The target is a bacterial integrase SAM-like N-terminal domain-containing protein.

Target sequence: MNNLTDREINEAKKRTKYIYPDNISHEHNDCIKIAYEWLDAQKKNKSQTTKRFMLKHYIQEWSGKYISTSDVEVAATLHPEINGQYPFYNISSRLTEPSVSRLENIGEPEHSNTNRNKHKSEIYKLHE

Starting nanobody, numbered sequentially along the chain: QVQLQESGGGLVQAGGSLRLSCAASGRTGLIARHGWYRQAPGKERELVATIFLNGGTNYADSVRGRFTIARDNAKNTVYLQMNSLNPEDTAVYYCNANTLDPEDDDIDEYWGQGTQVTVSS

Predicted starting complex, target first:
Amino acid sequence: MNNLTDREINEAKKRTKYIYPDNISHEHNDCIKIAYEWLDAQKKNKSQTTKRFMLKHYIQEWSGKYISTSDVEVAATLHPEINGQYPFYNISSRLTEPSVSRLENIGEPEHSNTNRNKHKSEIYKLHE
Amino acid sequence: QVQLQESGGGLVQAGGSLRLSCAASGRTGLIARHGWYRQAPGKERELVATIFLNGGTNYADSVRGRFTIARDNAKNTVYLQMNSLNPEDTAVYYCNANTLDPEDDDIDEYWGQGTQVTVSS
Repeated sequence: MNNLTDREINEAKKRTKYIYPDNISHEHNDCIKIAYEWLDAQKKNKSQTTKRFMLKHYIQEWSGKYISTSDVEVAATLHPEINGQYPFYNISSRLTEPSVSRLENIGEPEHSNTNRNKHKSEIYKLHE
Repeated sequence: QVQLQESGGGLVQAGGSLRLSCAASGRTGLIARHGWYRQAPGKERELVATIFLNGGTNYADSVRGRFTIARDNAKNTVYLQMNSLNPEDTAVYYCNANTLDPEDDDIDEYWGQGTQVTVSS
């Protein structure tokens, strides 16, 4: 589904305008790939949303993996249809719950009971 | 804790102009978004204009081309220039801001108390 390479990701880190430039945190490029898949599932709008999304928390709960703000920022930089700056991107306020099948090619995705138990499908208006 | 204080409202003739100001004070941290909203009697509060940290702006269709939002980061102040005012712009105008906390990534929201704009025909 998504074939992002480490080279593309590492290049994207260099051009990402981090909101916390003194506190950049990346544990693994797979975290960026997970954030990318969540963002890719969302409908894209013309302009940035004003909705207060708990964006990285939604992604963490959906995937069962720790995801940093920095990971989301790089994923947004990589996505050709996404504009804006964390947490206000041009994604629809009618969130789409991504299919867990999007995670199949990203390392060994963890669906830990702790993180998945916190997952709240009711925040999503649409489902893949 | 952030305090937002609007100024610049008042009575103006149709066709006229006003400039609203919103000064942010307190522990502002990172302000990711400023906005201006308005509420006319009997109506829901509506977004008028917003400016994001990266400089992007957006406007309600009813004010596009007439209103301009701008930010002065040195004064921690955002402005709404309102030109070609008509009676339908009469409302209480509220300043709004979202802040980010880098430690827990919470997004907080603050509102001013509002300033009345009245446009006479």

All structures here are models, and the effects on binding are computed estimates that no experiment has checked.

## Trial 1

Asn54→His/Pro102→Glu/Asp105→His is expected to hurt binding. In CDR2, His54 still packs and hydrogen-bonds with target Gln85. In CDR3, Glu102 stays against target Tyr20 and adds backbone hydrogen bonds with it and Asn23. His105 keeps the bond to target Thr69 and reaches Tyr20, but leaves Lys56. Losing an acid beside that lysine, or proline's rigidity, may outweigh the new contacts.

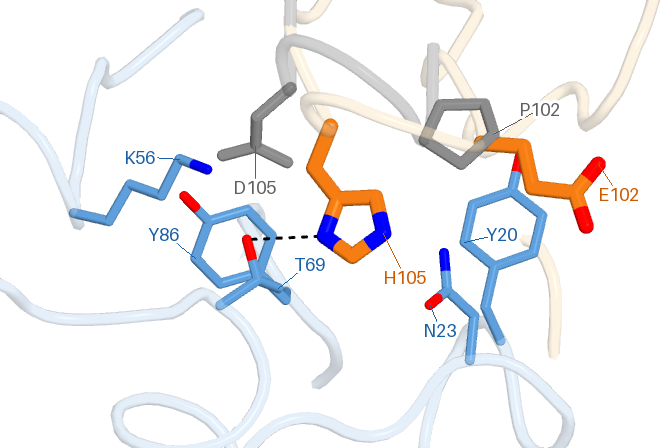
Asp105→His and Pro102→Glu near target Tyr20, Asn23, Lys56 and Thr69, with old side chains in gray, new ones in orange and target residues in blue. Dashes in these pictures mark polar contacts in a single prediction; the text goes by what most predictions agree on, which may be fewer bonds.

## Trial 2

Thr50→Glu/Leu53→Met/Asn54→Asp/Ile107→Trp is expected to hurt badly, and the nanobody no longer docks convincingly. The original CDR2 residues meet target Thr50, Ile19 and Gln85, while Ile107 lies against target Arg52 and Pro87. Tryptophan may be too bulky there, although any of the substitutions could be responsible.

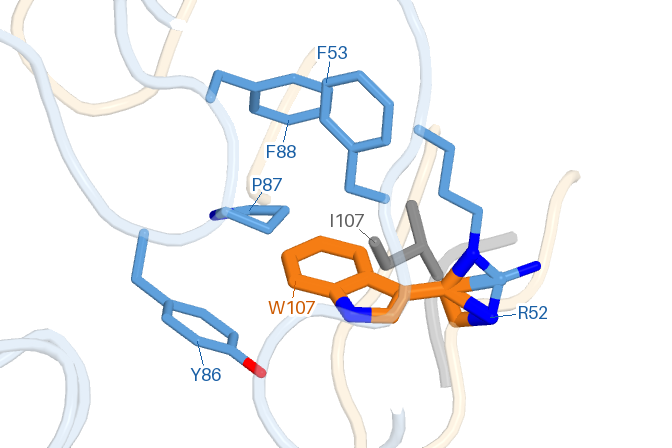
Ile107→Trp beside target Arg52, Phe53, Pro87 and Phe88.

## Trial 3

With Asn54→Ser/Pro102→Leu/Ile107→Leu, the expectation is a large loss. Ser54 preserves the contacts with target Gln85, and Leu102 extends from target Tyr20 to Asn23 and Thr69. Leu107 gains target Phe88 but drops the backbone hydrogen bond to Arg52. Binder Leu53 and Asn98 also lose touch with target Gln85 and Arg52, respectively. These modest shifts do not readily explain so large a penalty.

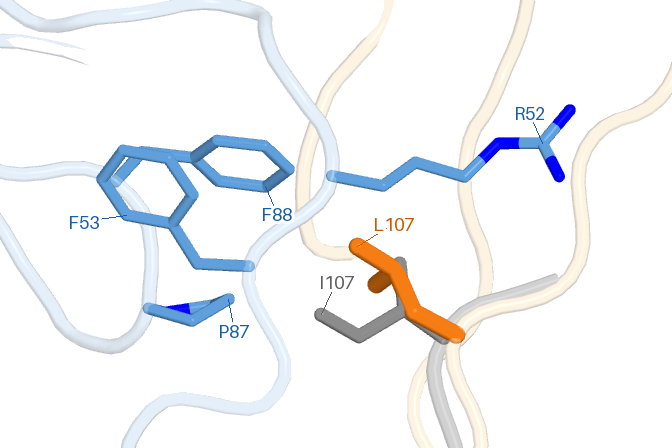
Ile107→Leu among target Arg52, Phe53, Pro87 and Phe88.

## Trial 4

Leu30→Trp/Gly56→Leu/Asn58→Arg should hurt severely. No reliable binding mode emerges. Leu30 in CDR1 normally rests on target Ile19 and Tyr20, while in CDR2 Gly56 grazes target Gln48 and Asn58 hydrogen-bonds to Ser47. Every replacement is larger, so crowding is a plausible cause.

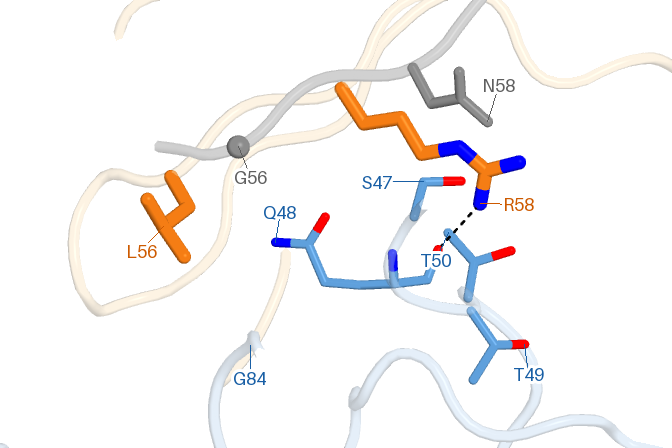
Asn58→Arg and Gly56→Leu near target Ser47, Gln48, Thr49 and Thr50.

## Trial 5

Phe52→Leu/Asn58→Pro/Ile107→Leu is expected to hurt greatly, leaving the nanobody's placement uncertain. Binder Phe52 spans target Gln48, Thr49, Thr50 and Phe88, a surface that leucine may cover poorly. Proline at 58 cannot reproduce the side-chain bond to target Ser47 and could distort the strand. The part played by Leu107, at the Arg52 and Pro87 patch of the target, cannot be separated out.

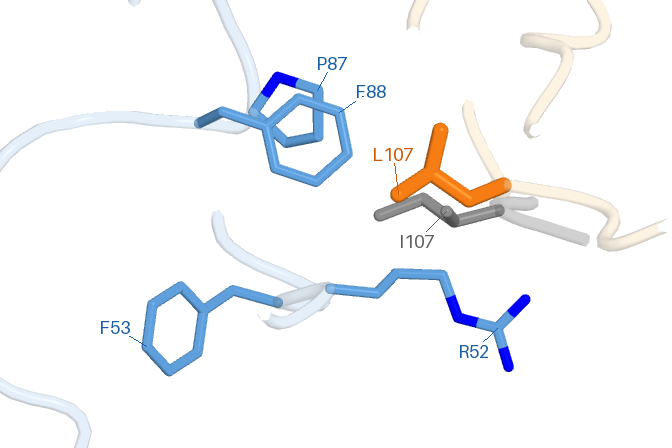
Ile107→Leu with target Arg52, Phe53, Pro87 and Phe88.

## Trial 6

Asn54→Asp/Asp105→Trp/Ile107→Leu is expected to help, and becomes the working design. Asp54 retains the packing and backbone hydrogen bond with target Gln85. Trp105 gives up the hydrogen bond to target Thr69 but packs across Tyr20, Lys56 and Thr69. Leu107 adds target Phe88 and this time keeps its backbone bond to Arg52, though binder Leu53 and Asn98 lose the same contacts as in trial 3.

The broad indole plausibly contributes by covering both a tyrosine ring and a lysine's hydrocarbon stem. Asp54 and Leu107 both appeared in earlier losing sets, a reminder that a combined result is no verdict on each member.

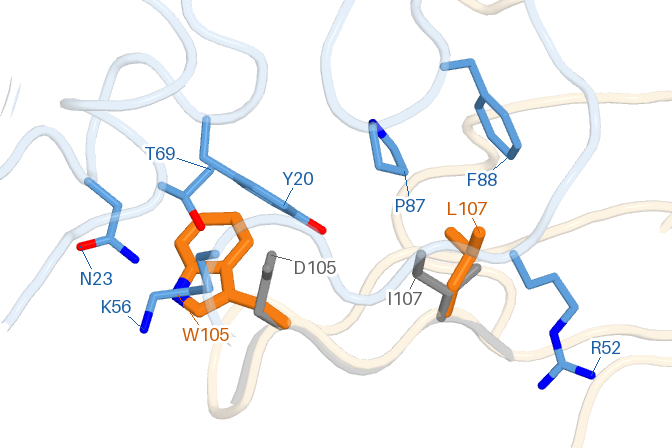
Asp105→Trp and Ile107→Leu against target Tyr20, Lys56, Thr69, Arg52, Pro87 and Phe88.

## Trial 7

For Phe52→Leu/Asp54→Ser/Asp108→Tyr, a steep drop in binding is expected. The model settles on no dependable complex. Asp54 had contacted target Gln85, and Asp108 only brushed target Arg52. Leucine at binder position 52 has again accompanied a failure to dock, which suggests, without proving, that the aromatic ring matters.

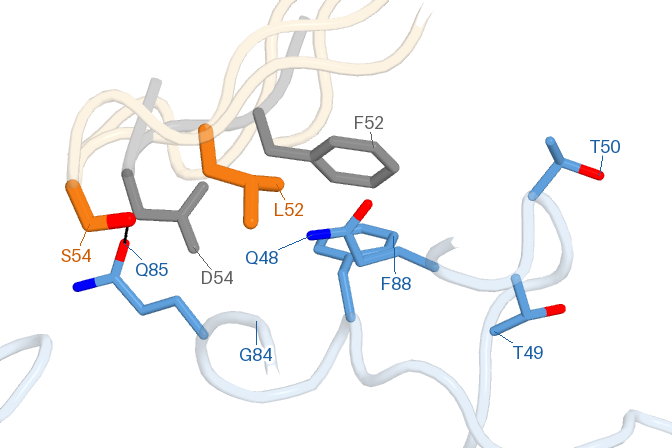
Phe52→Leu and Asp54→Ser near target Gln48, Thr50, Gln85 and Phe88.

## Trial 8

Gly29→Ser/Leu30→Val/Arg33→Ala, all in CDR1, is expected to help and is carried forward. Ser29 lightly touches target Tyr20. Val30 keeps the packing on target Ile19 and Tyr20 and adds a backbone hydrogen bond to the latter. Ala33 releases target Thr50 but stays on Phe88.

Elsewhere, binder Leu47, Leu53 and Asp54 gain contacts with target Thr50, Gln85 and Gly84, respectively, while Leu100 loses its packing on target Tyr20 and Asp104 its backbone bond to His57. Smaller side chains at 30 and 33 may let the nanobody seat more closely.

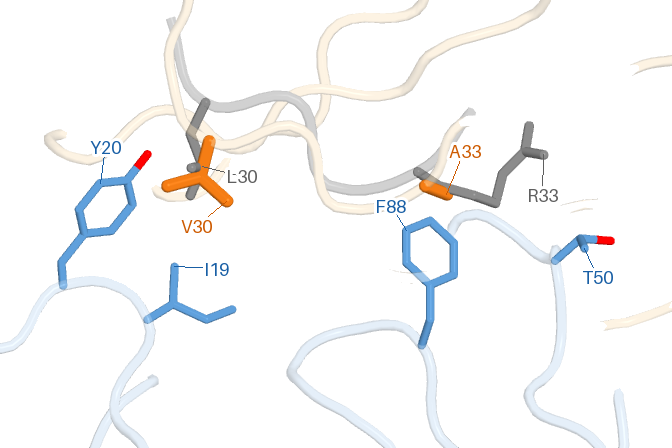
Leu30→Val and Arg33→Ala beside target Ile19, Tyr20, Thr50 and Phe88.

## Trial 9

Leu53→Lys/Asn58→Val/Glu109→Arg is expected to do considerable harm, with no credible docked structure. Lysine puts a charge where leucine covered target Ile19 and Gln85. Valine lacks the amide with which Asn58 now bonds to the backbone of target Gln48. In CDR3, Arg109 replaces an acid next to target Arg52, probably inviting repulsion.

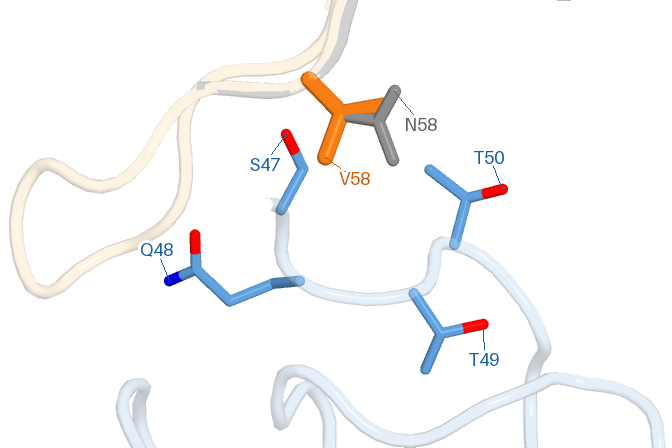
Asn58→Val laid onto the earlier design's pose, near target Ser47, Gln48 and Thr50.

## Trial 10

Thr57→His/Asn58→Tyr/Leu107→Tyr/Glu109→Ile should also hurt heavily. The binding mode becomes unresolved. Thr57 and Asn58 had faced target Ser47 and Gln48, and Leu107 and Glu109 had flanked target Arg52. The new rings may not fit, and isoleucine removes a charge that complements the arginine.

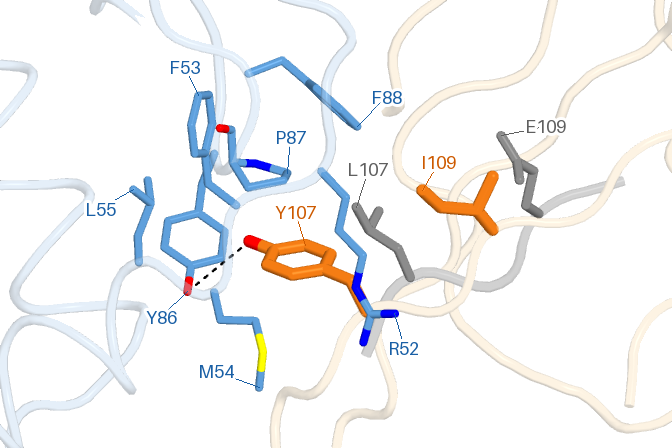
Leu107→Tyr and Glu109→Ile around target Arg52, Phe53, Pro87 and Phe88.

## Trial 11

Val30→Asp/Ala33→Phe/Asp54→Pro/Leu100→Ile is expected to hurt markedly, and the nanobody shifts on the target. Asp30 hydrogen-bonds to target Tyr20 but loses valine's packing. Phe33 reaches target Pro87 as well as Phe88, while binder Ala32 moves off Phe88. Pro54 abandons target Gln48, Gly84 and Gln85 for Ile19 and Pro21. In CDR3, Ile100 trades target Tyr86 and a backbone bond to Tyr20 for packing on Tyr20. The new arrangement apparently fails to repay the lost contacts.

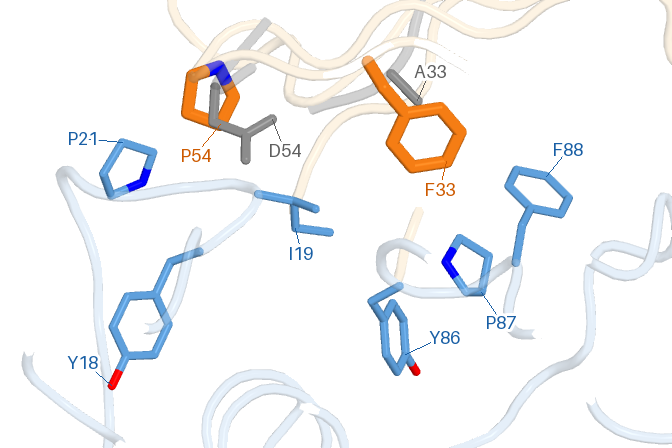
Asp54→Pro and Ala33→Phe near target Ile19, Pro21, Pro87 and Phe88, with the old binder laid onto the new pose.

## Trial 12

Leu53→Tyr/Gly56→Ala/Asp106→Tyr is expected to make little difference, so the working design stands. Tyr53 covers target Ile19 and Gln85 as leucine did, and Ala56 only skims target Gln48. Tyr106 finds target Met54 and His57, where aspartate had no stable partner. Binder Leu100 and Asp104 recover the contacts lost in trial 8, but Leu47 leaves target Thr50 and Asp54 leaves target Gln48 and Gly84. Gains and losses seem to cancel.

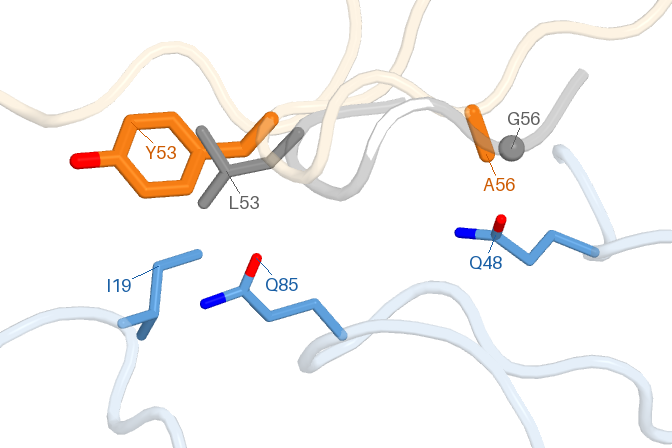
Leu53→Tyr and Gly56→Ala beside target Ile19, Gln48 and Gln85.

## Trial 13

Ser29→Asp/Leu53→Glu/Asn58→Ser is expected to hurt substantially. The model cannot place the nanobody with confidence. Ser29 had little contact to lose, but Glu53 would bring a charge against nonpolar target Ile19, and Ser58 may be too short to reach the backbone of target Gln48.

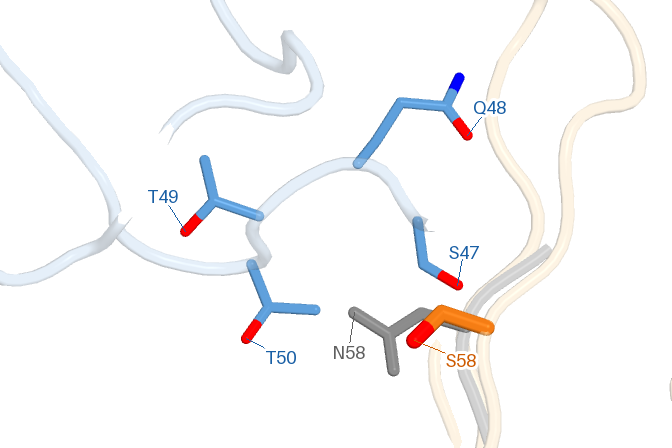
Asn58→Ser laid onto the earlier design's pose, near target Ser47, Gln48 and Thr50.

## Trial 14

From Thr50→Arg/Leu100→Ile/Pro102→Phe, a major setback is expected. Binder Arg50 packs and hydrogen-bonds with target Thr50, which the old threonine scarcely touched. Ile100 adds target Pro87, and Phe102 packs on target Tyr20 and Asn23, its backbone bond moving from Asn23 to Tyr20. However, binder Asp54 loses its backbone bond to target Gln85, and Leu47 and Asn58 lose target Thr50 and Ser47, respectively. Added bulk may unseat CDR2, or CDR3 may need its proline to hold its shape.

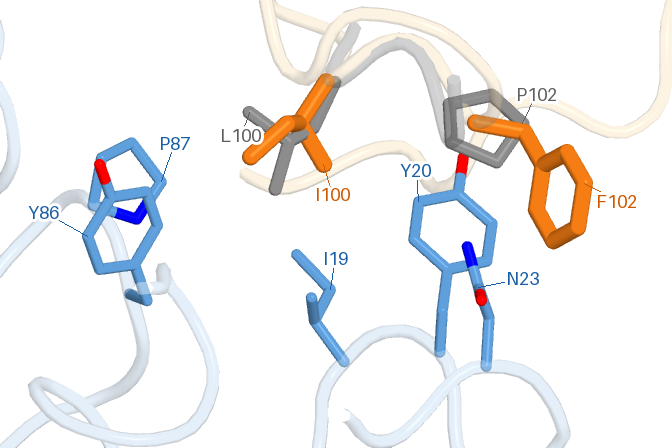
Leu100→Ile and Pro102→Phe against target Ile19, Tyr20, Asn23, Tyr86 and Pro87.

## Trial 15

Leu53→Tyr/Gly56→Ala/Asn58→Lys/Leu107→Ile is expected to help and gives a new working design. Tyr53 and Ala56 sit as in trial 12. Lys58 keeps the hydrogen bond to the backbone of target Gln48 but sheds the packing on Ser47 and Thr50. The restored Ile107 packs on target Arg52 and Pro87, without leucine's Phe88 contact or backbone bond.

Binder Glu109 now forms a salt bridge with target Arg52, and Leu100 regains packing on target Tyr20. That may outweigh the hydrogen bonds lost by binder Asp54 and Asn98 and the contact lost by Leu47. Since Tyr53 and Ala56 belonged to a neutral set before, Lys58 or Ile107 may make the difference, but neither is tested alone.

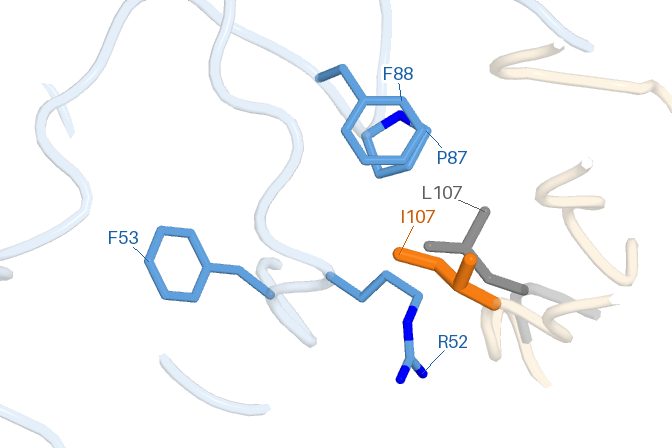
Leu107→Ile next to target Arg52, Phe53, Pro87 and Phe88.

## Trial 16

Ser29→Arg/Val30→Thr/Ala33→Pro/Ile107→Val is expected to hurt sharply. Arg29 packs on target Tyr20, Pro33 stays on Phe88, and Val107 adds Phe88 to its partners. Thr30, however, loses valine's steady hold on target Ile19 and Tyr20. Binder Ala32, Tyr53 and Asp54 also slip from target Phe88, Ile19 and Gln85, respectively. A hydroxyl may suit this nonpolar patch poorly, and proline may reshape CDR1.

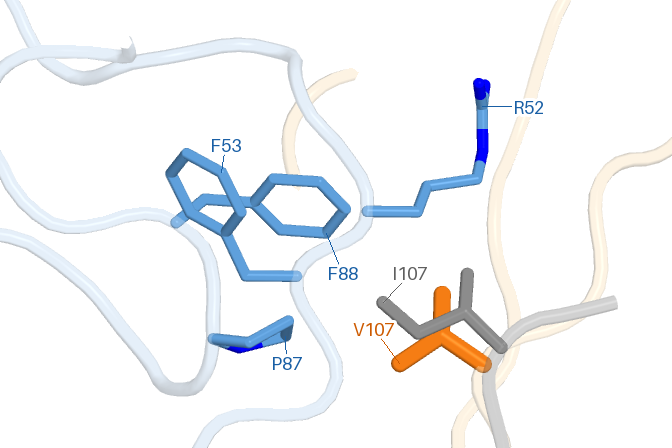
Ile107→Val near target Arg52, Phe53, Pro87 and Phe88.

## Trial 17

Val30→Phe/Trp105→Thr/Asp106→Gln should hurt a great deal. Phe30 still packs on target Ile19 and Tyr20 but loses the backbone hydrogen bond, and binder Tyr53 comes off Ile19. Thr105 retains only target Lys56, giving up Tyr20 and Thr69. Gln106 loses a faint contact with target His57. The pattern fits a preference for a compact residue at 30 and a broad one at 105.

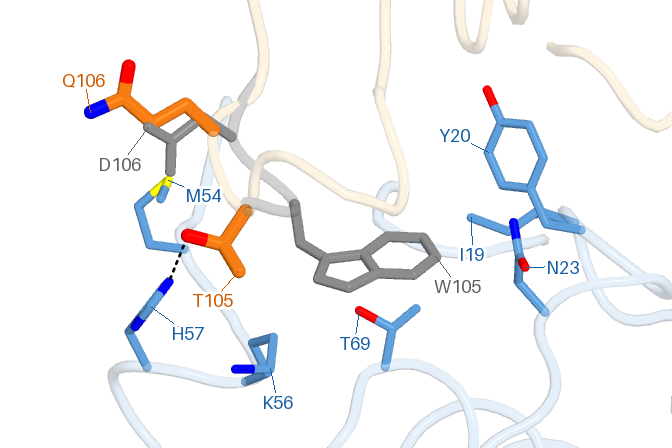
Trp105→Thr and Asp106→Gln near target Tyr20, Lys56, His57 and Thr69.

## Trial 18

Ser29→Pro/Tyr53→Phe/Asp54→Val/Leu100→Asn is expected to be very damaging, and no trustworthy complex results. Leu100 had nestled among target Ile19, Tyr20, Tyr86 and Pro87, where a polar amide is probably a poor fit. The substitutions at 53 and 54, beside target Gln85, and a proline near target Tyr20 may also contribute.

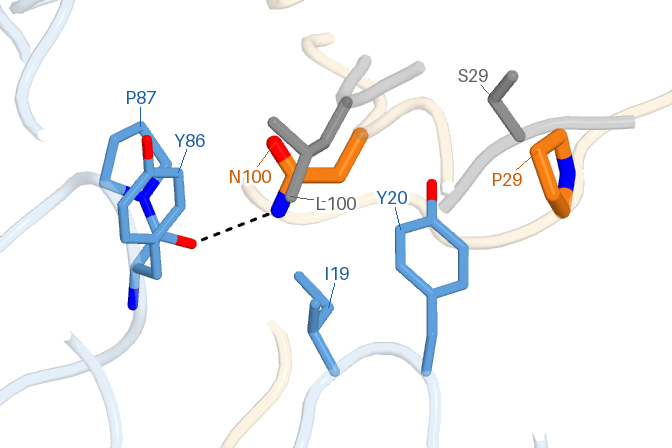
Leu100→Asn and Ser29→Pro around target Ile19, Tyr20, Tyr86 and Pro87.

## The resulting design

The best design is that of trial 15, which has a confidently modeled interface and is predicted to bind far better than the start. It carries Gly29→Ser/Leu30→Val/Arg33→Ala/Leu53→Tyr/Asn54→Asp/Gly56→Ala/Asn58→Lys/Asp105→Trp.

Final sequence: QVQLQESGGGLVQAGGSLRLSCAASGRTSVIAAHGWYRQAPGKERELVATIFYDGATKYADSVRGRFTIARDNAKNTVYLQMNSLNPEDTAVYYCNANTLDPEDWDIDEYWGQGTQVTVSS

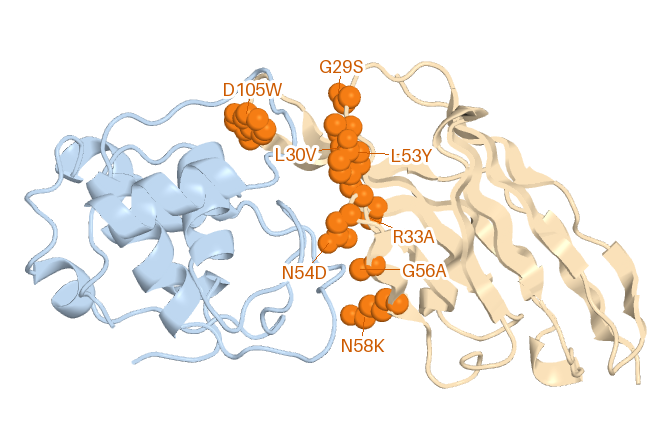
The whole final complex, with the target in pale blue, the binder in pale orange and side chains that differ from the start as orange spheres.

## What this target wants

The predictions favor nonpolar coverage of the target loops bearing Ile19 and Tyr20 and Gln85 to Phe88. On the binder, that means compact Val30, aliphatic Leu100, leucine or tyrosine at 53, small alanines at 32 and 33, and aromatic Phe52, which also reaches target Gln48 and Thr50. Pro102 and a broad Trp105 extend the cover around target Tyr20.

At target Arg52, the models favor binder Asn98, isoleucine or leucine at 107, and an acid at 109. Near the target's Gln48 backbone they accept a hydrogen-bond donor at 58, asparagine or lysine, and beside target Gln85 they accept asparagine or aspartate at 54.

They disfavor polar or aromatic residues at binder position 30, charges at 50 or 53, rings at 107, and replacing Phe52, Leu100, Pro102 or Glu109. Because every trial combines substitutions, these preferences are inferences, and additional contacts alone do not reliably improve predicted binding.